Target, a putative ATP-dependent zinc protease domain-containing protein from unclassified Candidatus Saccharibacteria (possibly a single domain): MDTVQTKKVIGSAEHIKFPELQDTKVHARVDSGARTSAIWGNASVNEAGHLEVVFFDDPTLRHTFTAYGRLAVATSTGHIDKRFTVRLLAVVKGKKIRATFTIANRASQVYPVLIGRNILRGKFVVDVKQGKKLKTLERQRIAQLQSTLHEEGGV

Starting binder, an 80-residue minibinder: NIDKRILAFAKFVIDEIDKILGDKREEFAEERRRLTRRLLILDIKSQKNSGRRFLEYNGFSEEDVQTFMKKFDEFYEANQ

Here is the predicted structure of the unmutated complex.
């Protein structure tokens, strides 16, 4: 009998959906070098001591977390960044996974989510030939379109 | 490869929102910039929903919301 319960294959970039964020689906980079996943958000602690997060710079995706954490994360430039963490339900390649995400300002990134080892371990095999990785030219087109859509003439 | 339709739909949403904003474009300039930024990282269904929520959140009429939704659906069907 063939083994049909193997780990799913995941590419170097995939779509990820967040049911708790109104089923918003975004592009994510798969990064086996990162221990913990990251999501684009802006976080602050309110007067009640709870964490308020606005996800994807969308004020309609504001959520208050009574349970949250903090984590020090080394950046690619070697700096240490202290980040809040929350747990979110995510759907990746059809799998529903509740995982810890660091909250990071990823406004300048074409991948608003980073999928780290805390999601990959025990659930996925990474095949770099698969996925929806943005090519250099495609990243350049996004940047050009962002400039045009923002109508960022000189000030 | 990125879906070229995602880029086309992002531009479509902004263009239709700009028509609805009309004279209020300056009033909502920062909100529009934020919408533009996030549209480029959303899938097409999420682009539609983000445009709808933008109009609802910023107090636009139900008629404006339905105009946007209808225009989006027509564009989606034409670009299958």
């Amino acid at each position: 009998m063939d083994t049909v319960q193997t780990k799913k294959v995941i590419g170097s970039a995939e779509h990820i959906k967040f049911p708790e964020l109104q089923d918003t689906k975004v592009h994510a980079r798969v990064d086996s070098g990162a221990r913990t996943s990251a999501i684009w958000g802006n976080a602050s602690v309110n007067e009640a001591g709870h964490l308020e997060v606005v996800f994807f710079d969308d004020p309609t995706l504001r959520h208050t977390f009574t349970a949250y954490g903090r984590l020090a994360v080394a950046t690619s430039t070697g700096h240490i960044d202290k980040r809040f963490t929350v747990r979110l339900l995510a759907v990746v390649k059809g799998k529903k996974i509740r995982a810890t995400f660091t909250i990071a300002n990823r406004a300048s990134q074409v991948y608003p989510v980073l999928i780290g080892r805390n999601i990959l371990r025990g659930k996925f095999v990474v095949d770099v030939k698969q996925g929806k990785k943005l090519k250099t030219l495609e990243r350049q087109r996004i940047a050009q379109l962002q400039s045009t859509l923002h109508e960022e003439g000189g000030v | 490869n990125i879906d070229k339709r995602i880029l086309a739909f992002a531009k479509f949403v902004i263009d239709e929102i700009d028509k609805i904003l009309g004279d209020k474009r300056e009033e909502f300039a920062e909100e529009r910039r934020r919408l533009t930024r996030r549209l480029l990282i959303l899938d097409i269904k999420s682009q539609k929903n983000s445009g709808r929520r933008f109009l609802e959140y910023n107090g636009f009429s139900e008629e404006d919301v339905q105009t946007f939704m209808k225009k989006f659906d027509e564009f989606y069907e034409a670009n299958q």

The site spanned the target's strand residues Lys25, Val26 and Trp40, an acidic loop carrying Asp57 and Asp58, and the region from Ile142 to Leu149. The binder met it with three helices and a connecting loop. All structures, and every gain, loss or tie described here, are computational estimates, not measurements.

## Mutant 1

The substitutions were arginine 32 to leucine, arginine 33 to lysine and tyrosine 57 to leucine. Binder Arg32 had hydrogen-bonded to the backbone of target Leu149, Arg33 had grazed target His150, and Tyr57 had rested on target Pro59 and Thr60. The mutant was a far poorer predicted binder. No reliable pose emerged, leaving the cause unresolved.

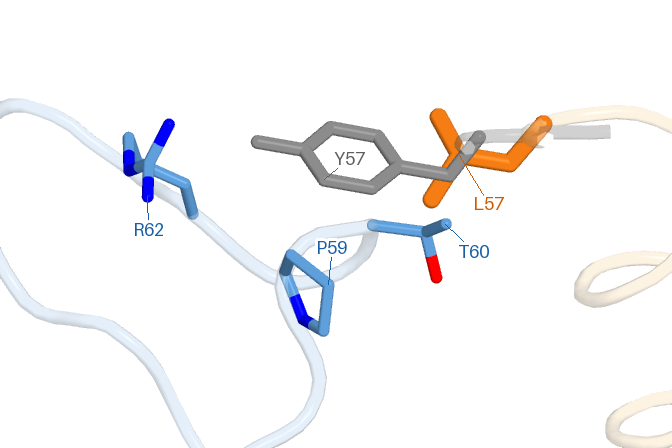
Tyrosine 57 to leucine near target Pro59, Thr60 and Arg62, with the old side chain gray, the new one orange and target residues blue. These views use one predicted model apiece and draw its polar contacts as dashes; the text counts only contacts that most of the models share.

## Mutant 2

This combined asparagine 1 to glutamine, aspartate 3 to proline and isoleucine 41 to phenylalanine. Binder Asn1 had brushed target Lys133, Asp3 had no lasting contact, and Ile41, on helix 2, had packed against target Val26, Trp40 and Pro112.

The mutant came out ahead in the prediction and became the working design. Phe41 kept those partners, reached target Phe56 and formed a backbone-to-backbone hydrogen bond with target His27. Gln1 and Pro3 made no steady contact. The larger ring plausibly filled the hydrophobic pocket better, though its contribution was not isolated.

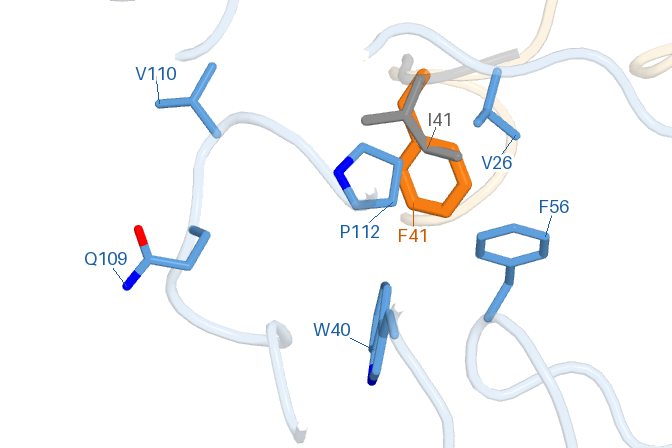
Isoleucine 41 to phenylalanine among target Val26, Trp40, Phe56 and Pro112.

## Mutant 3

Isoleucine 6 to glutamate changed a helix 1 residue with no consistent target contact. The mutant outperformed the working design in silico and replaced it. In a shifted pose, Glu6 hydrogen-bonded to target His15 and His27 and lay against Leu137. Binder Leu7 and Leu40 also reached target Gln140, and binder Arg38 reached target Phe56. A carboxylate can accept hydrogen bonds from histidines, which probably anchored helix 1 as isoleucine could not.

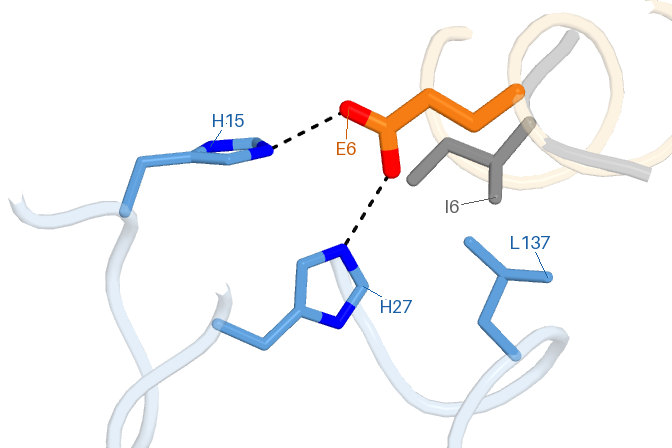
Isoleucine 6 to glutamate with target His15, His27 and Leu137.

## Mutant 4

Glutamate 6 to lysine came with arginine 37 to tyrosine and aspartate 43 to glutamate. Binder Glu6 had held the histidine pair. Arg37 had packed on target Trp40, Ala107 and Gln144 and bonded to the backbone of Ala107 and Gln109, while Asp43 had paired its backbone with target Lys25. The combination was predicted to bind much worse. Without a dependable pose, the blame could not be divided.

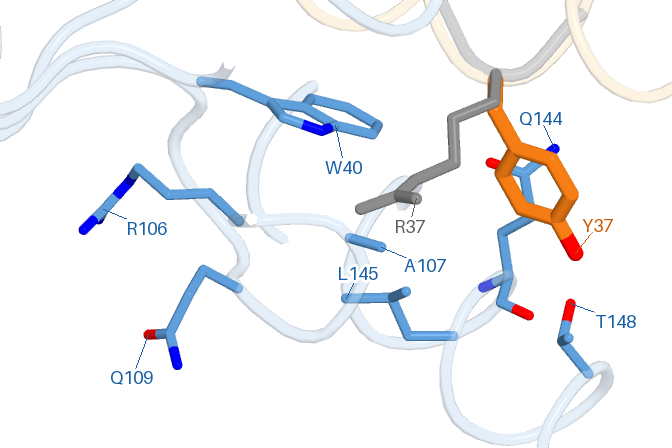
Arginine 37 to tyrosine near target Trp40, Ala107, Gln109 and Gln144.

## Mutant 5

Tyrosine 57 to glutamine removed the helix 3 ring lying on target Pro59 and Thr60. Predicted binding was about the same, and the working design stayed. Gln57 touched only Thr60. Binder Leu7 gained target Thr136, while binder Arg38 lost target Phe56. The ring's contact with the proline apparently mattered little.

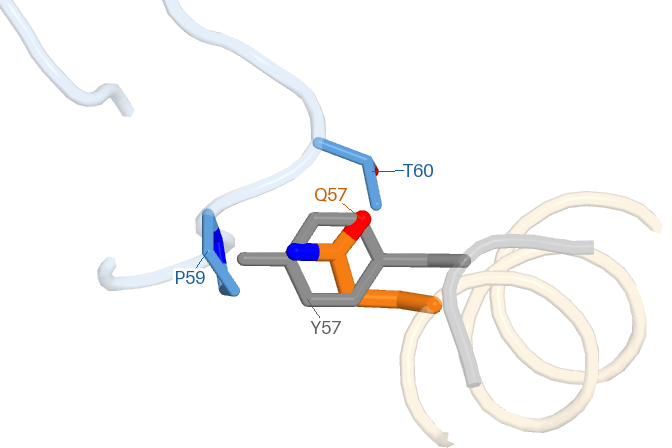
Tyrosine 57 to glutamine beside target Pro59 and Thr60.

## Mutant 6

The substitutions were leucine 7 to glutamine, leucine 40 to valine and arginine 53 to tyrosine. Binder Leu7 had touched target Leu137 and Gln140, and Leu40 had touched target Gln140, Arg141 and Gln144. Arg53 had formed a salt bridge with target Asp58, hydrogen-bonded to Thr60 and packed on Gln22 and Leu61.

This mutant fell far behind in the prediction. The pose moved, Gln7 only skimmed its partners, and Val40 sat on target Arg141 and Leu145. Tyr53 kept packing on Gln22 and Thr60 but lost the polar bonds. Both thinner packing and the missing charge pair may have contributed.

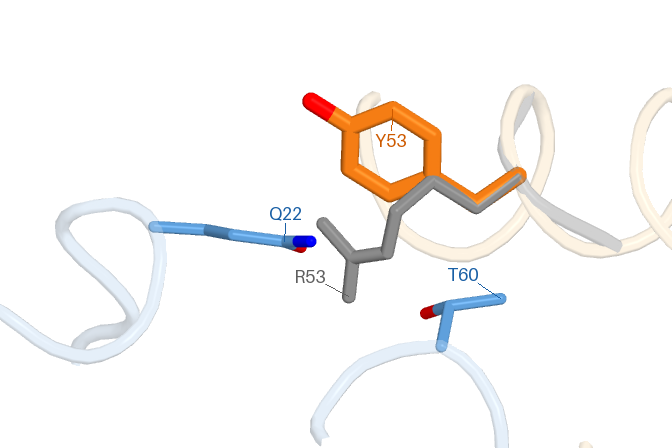
Arginine 53 to tyrosine with target Gln22 and Thr60.

## Mutant 7

Glutamate 6 to lysine, this time alone, reversed the charge facing target His15, His27 and Leu137. It was expected to hurt binding severely. Lys6 kept only a bond to His27, and the shifted binder lost the Gln140 and Phe56 contacts that had arrived with Glu6. Lysine cannot accept hydrogen bonds as glutamate does, a likely reason. This substitution alone might also explain mutant 4.

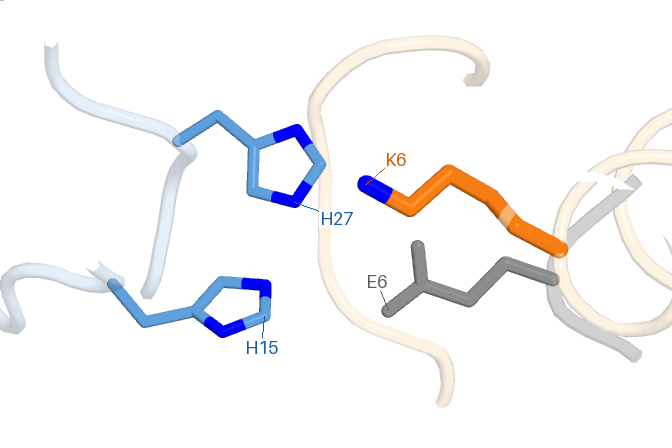
Glutamate 6 to lysine beside target His15 and His27.

## Mutant 8

Leucine 40 to phenylalanine enlarged the helix 2 residue lying against target Gln140, Arg141 and Gln144. The prediction was essentially unchanged, and the substitution was not kept. Phe40 traded Gln144 for target Leu137 and preserved the backbone hydrogen bond to Arg141. This surface seemed to accept a ring without rewarding it.

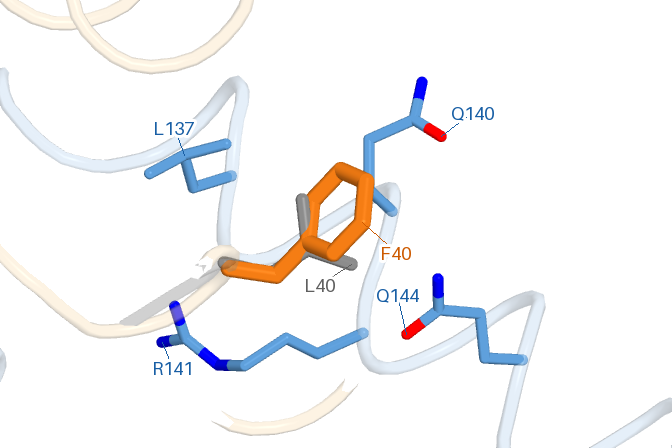
Leucine 40 to phenylalanine against target Leu137, Gln140, Arg141 and Gln144.

## Mutant 9

This joined leucine 7 to phenylalanine, phenylalanine 41 to serine and arginine 53 to glutamate. Binder Leu7 had lain on target Leu137 and Gln140, Phe41 had filled the target's Trp40 pocket, and Arg53 had paired with target Asp58. The mutant underperformed badly in silico and yielded no trustworthy pose. Serine would leave the pocket largely empty and glutamate could repel Asp58, but neither was tested separately.

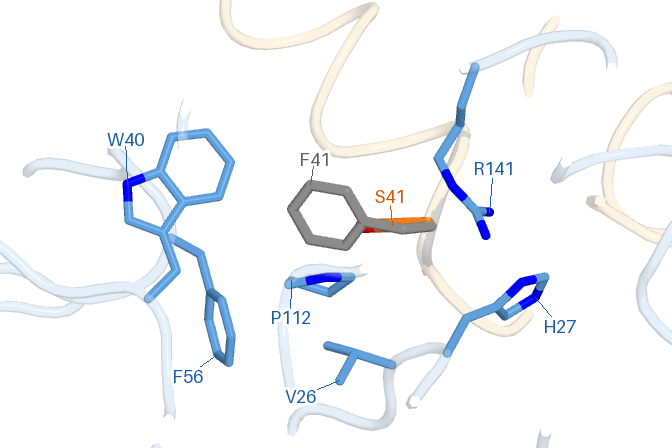
Phenylalanine 41 to serine among target Val26, Trp40, Phe56 and Pro112.

## Mutant 10

Arginine 37 to leucine accompanied phenylalanine 41 to tyrosine and leucine 42 to phenylalanine. Binder Arg37 had bonded to the backbone of target Ala107 and Gln109, Phe41 had occupied the pocket, and Leu42 had lightly touched target Thr24, Lys25 and Val26.

The result was a poorer predicted binder. In a shifted pose, Leu37 retained only target Trp40, and Phe42 packed on target Thr24, Val26 and Phe56. Tyr41 took over the bonds to Ala107 and Gln109 but left Val26 and Phe56. Its hydroxyl may have drawn the ring toward polar partners at the expense of hydrophobic packing.

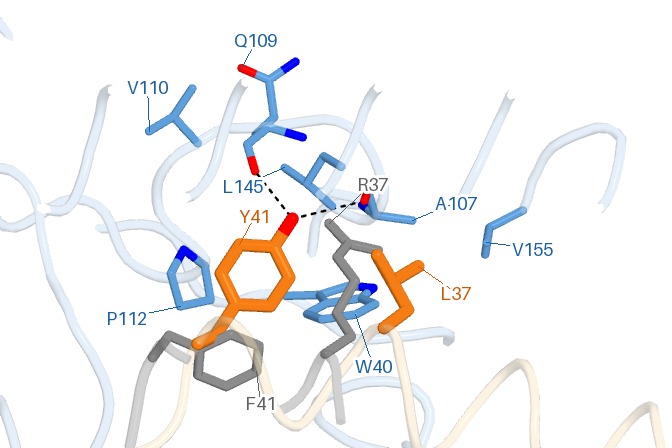
Phenylalanine 41 to tyrosine and arginine 37 to leucine near target Trp40, Ala107, Gln109 and Pro112.

## Mutant 11

The substitutions were arginine 34 to glutamine, serine 46 to alanine and arginine 53 to glutamine. Binder Arg34 and Arg53 had formed salt bridges with target Asp57 and Asp58 respectively, and Ser46 had hydrogen-bonded to the backbone of target Lys25. Predicted binding was far worse, with no settled pose. Stripping positive charge from opposite the acidic loop was a plausible cause, as was losing the serine hydroxyl.

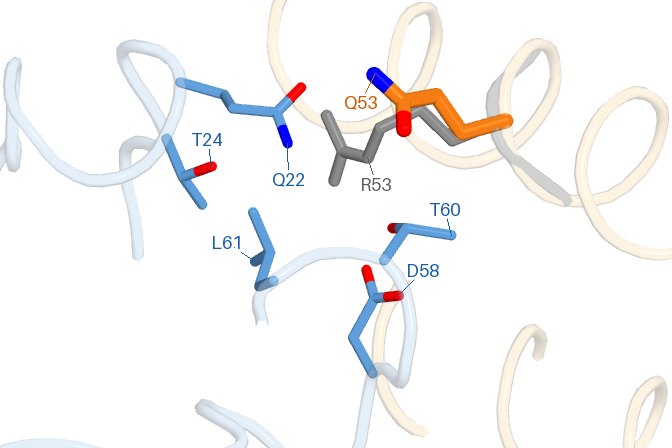
Arginine 53 to glutamine near target Gln22, Asp58, Thr60 and Leu61.

## Mutant 12

Leucine 40 to phenylalanine returned, with leucine 42 to phenylalanine and serine 46 to leucine. Binder Leu40 had lain along the target helix at Arg141, Leu42 had skimmed the target strand around Lys25, and Ser46 had bonded to that strand. The mutant came out far behind in the prediction and could not be placed reliably. Phe40 alone had been neutral and Phe42 had appeared in a milder loss, so suspicion fell on Leu46, which is bulky and lacks a hydroxyl. Crowding among all three remained possible.

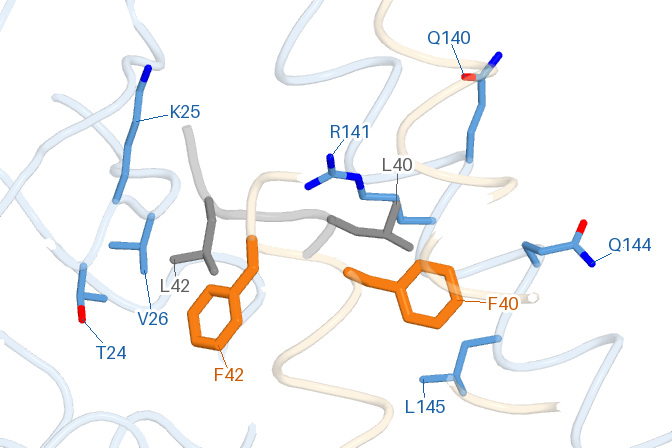
Leucine 40 and leucine 42, each to phenylalanine, near target Lys25, Val26, Gln140 and Arg141.

## Mutant 13

This combined arginine 37 to aspartate, leucine 40 to isoleucine and phenylalanine 41 to tyrosine. On the target, Arg37 had gripped the Ala107 loop, Leu40 the helix around Arg141, and Phe41 the Trp40 pocket.

Together they were expected to hurt binding. The binder moved, with Asp37 bonding to target His150 and Ile40 settling on target Ile142 and Gln146. Tyr41 again bonded to the backbone of target Gln109 and left Val26 and Phe56. As in mutant 10, the tyrosine's effect could not be separated from the loss of Arg37.

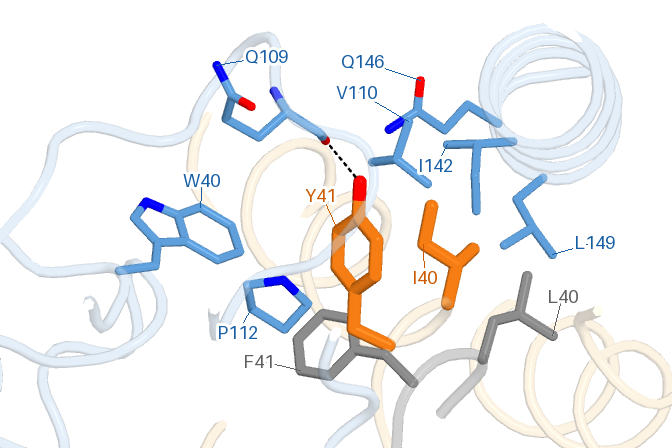
Phenylalanine 41 to tyrosine and leucine 40 to isoleucine near target Trp40, Gln109, Pro112, Ile142 and Gln146.

## Mutant 14

Aspartate 43 to arginine altered the loop residue that packed on target Lys25 and paired with its backbone. The mutant was predicted to bind far worse. Arg43 kept those contacts and bonded to target His15, but the pose shifted and binder Glu6 lost target His15 and Leu137. The arginine probably competed with Glu6 for the histidine, and its charge may have sat poorly beside Lys25.

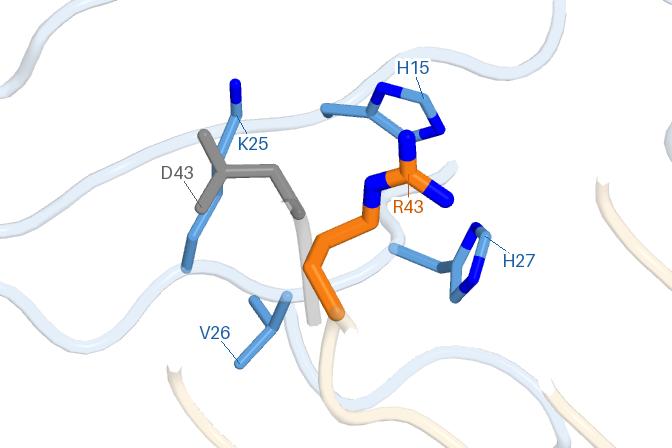
Aspartate 43 to arginine beside target His15, Lys25 and His27.

## Mutant 15

Tyrosine 57 to phenylalanine took the hydroxyl off the ring resting on target Pro59 and Thr60. The mutant tied with the working design in silico and was not adopted. Phe57 kept both contacts, suggesting that the hydroxyl was dispensable.

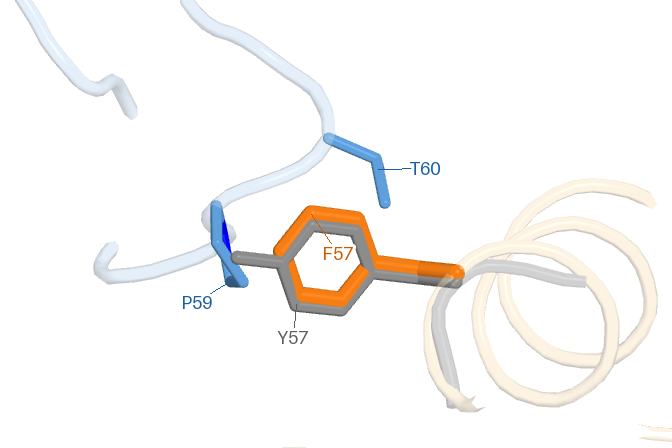
Tyrosine 57 to phenylalanine beside target Pro59 and Thr60.

## Mutant 16

Glutamate 6 to arginine replaced the acid that bonded to target His15 and His27 and touched Leu137. It underperformed by a wide margin in silico. The pose shifted, the histidine bonds vanished, and Arg6 lay close to the like-charged target Arg141. Together with the lysine result, this suggested that the patch disfavors positive charge.

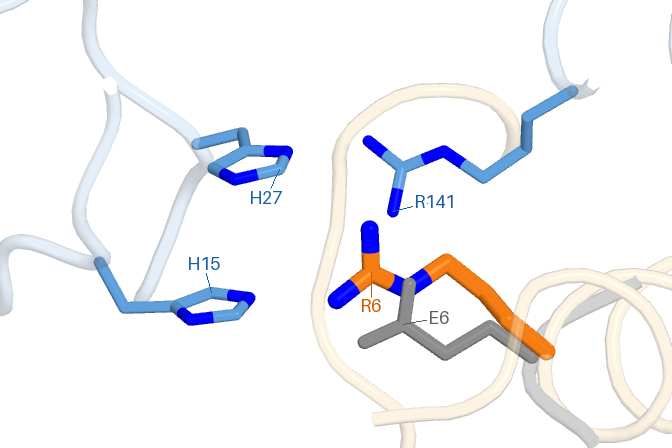
Glutamate 6 to arginine with target His15, His27 and Arg141.

## What the predictions favored

The best design was mutant 3, carrying binder Gln1, Pro3, Glu6 and Phe41. It was a far better predicted binder than the start, with a confidently modelled interface.

Final sequence: QIPKRELAFAKFVIDEIDKILGDKREEFAEERRRLTRRLLFLDIKSQKNSGRRFLEYNGFSEEDVQTFMKKFDEFYEANQ

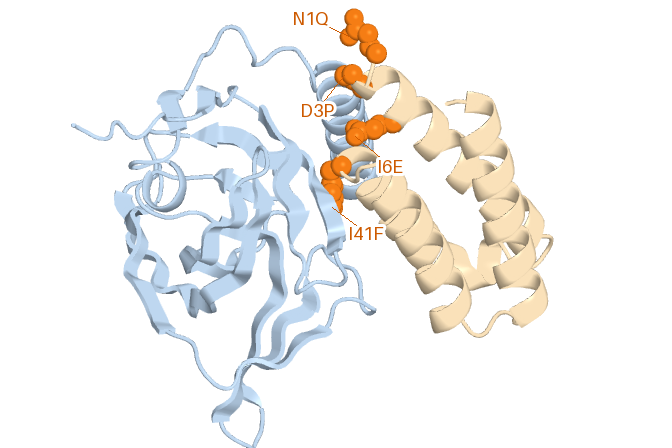
The final complex, with the target pale blue, the binder pale orange and side chains that differ from the start as orange spheres.

The best-supported preference was for glutamate at binder position 6, facing target His15 and His27, and against a positive charge there or at position 43, where aspartate lay beside target Lys25.

From combined substitutions, and so less certainly, the predictions favored phenylalanine at binder position 41 in the target pocket of Val26, Trp40, Phe56 and Pro112. They also favored arginine at 37 for the backbone of target Ala107 and Gln109, arginines at 34 and 53 for target Asp57 and Asp58, and a small hydrogen-bonding serine at 46. Binder Arg38 also paired with Asp58 but was never varied.

Against the target helix, the predictions favored keeping leucine at binder position 7 and allowed leucine or phenylalanine at 40, while position 57 accepted tyrosine, phenylalanine or glutamine. The changes to avoid were those that disturbed the histidine anchor, emptied the hydrophobic pocket or removed positive charge from opposite the acidic loop.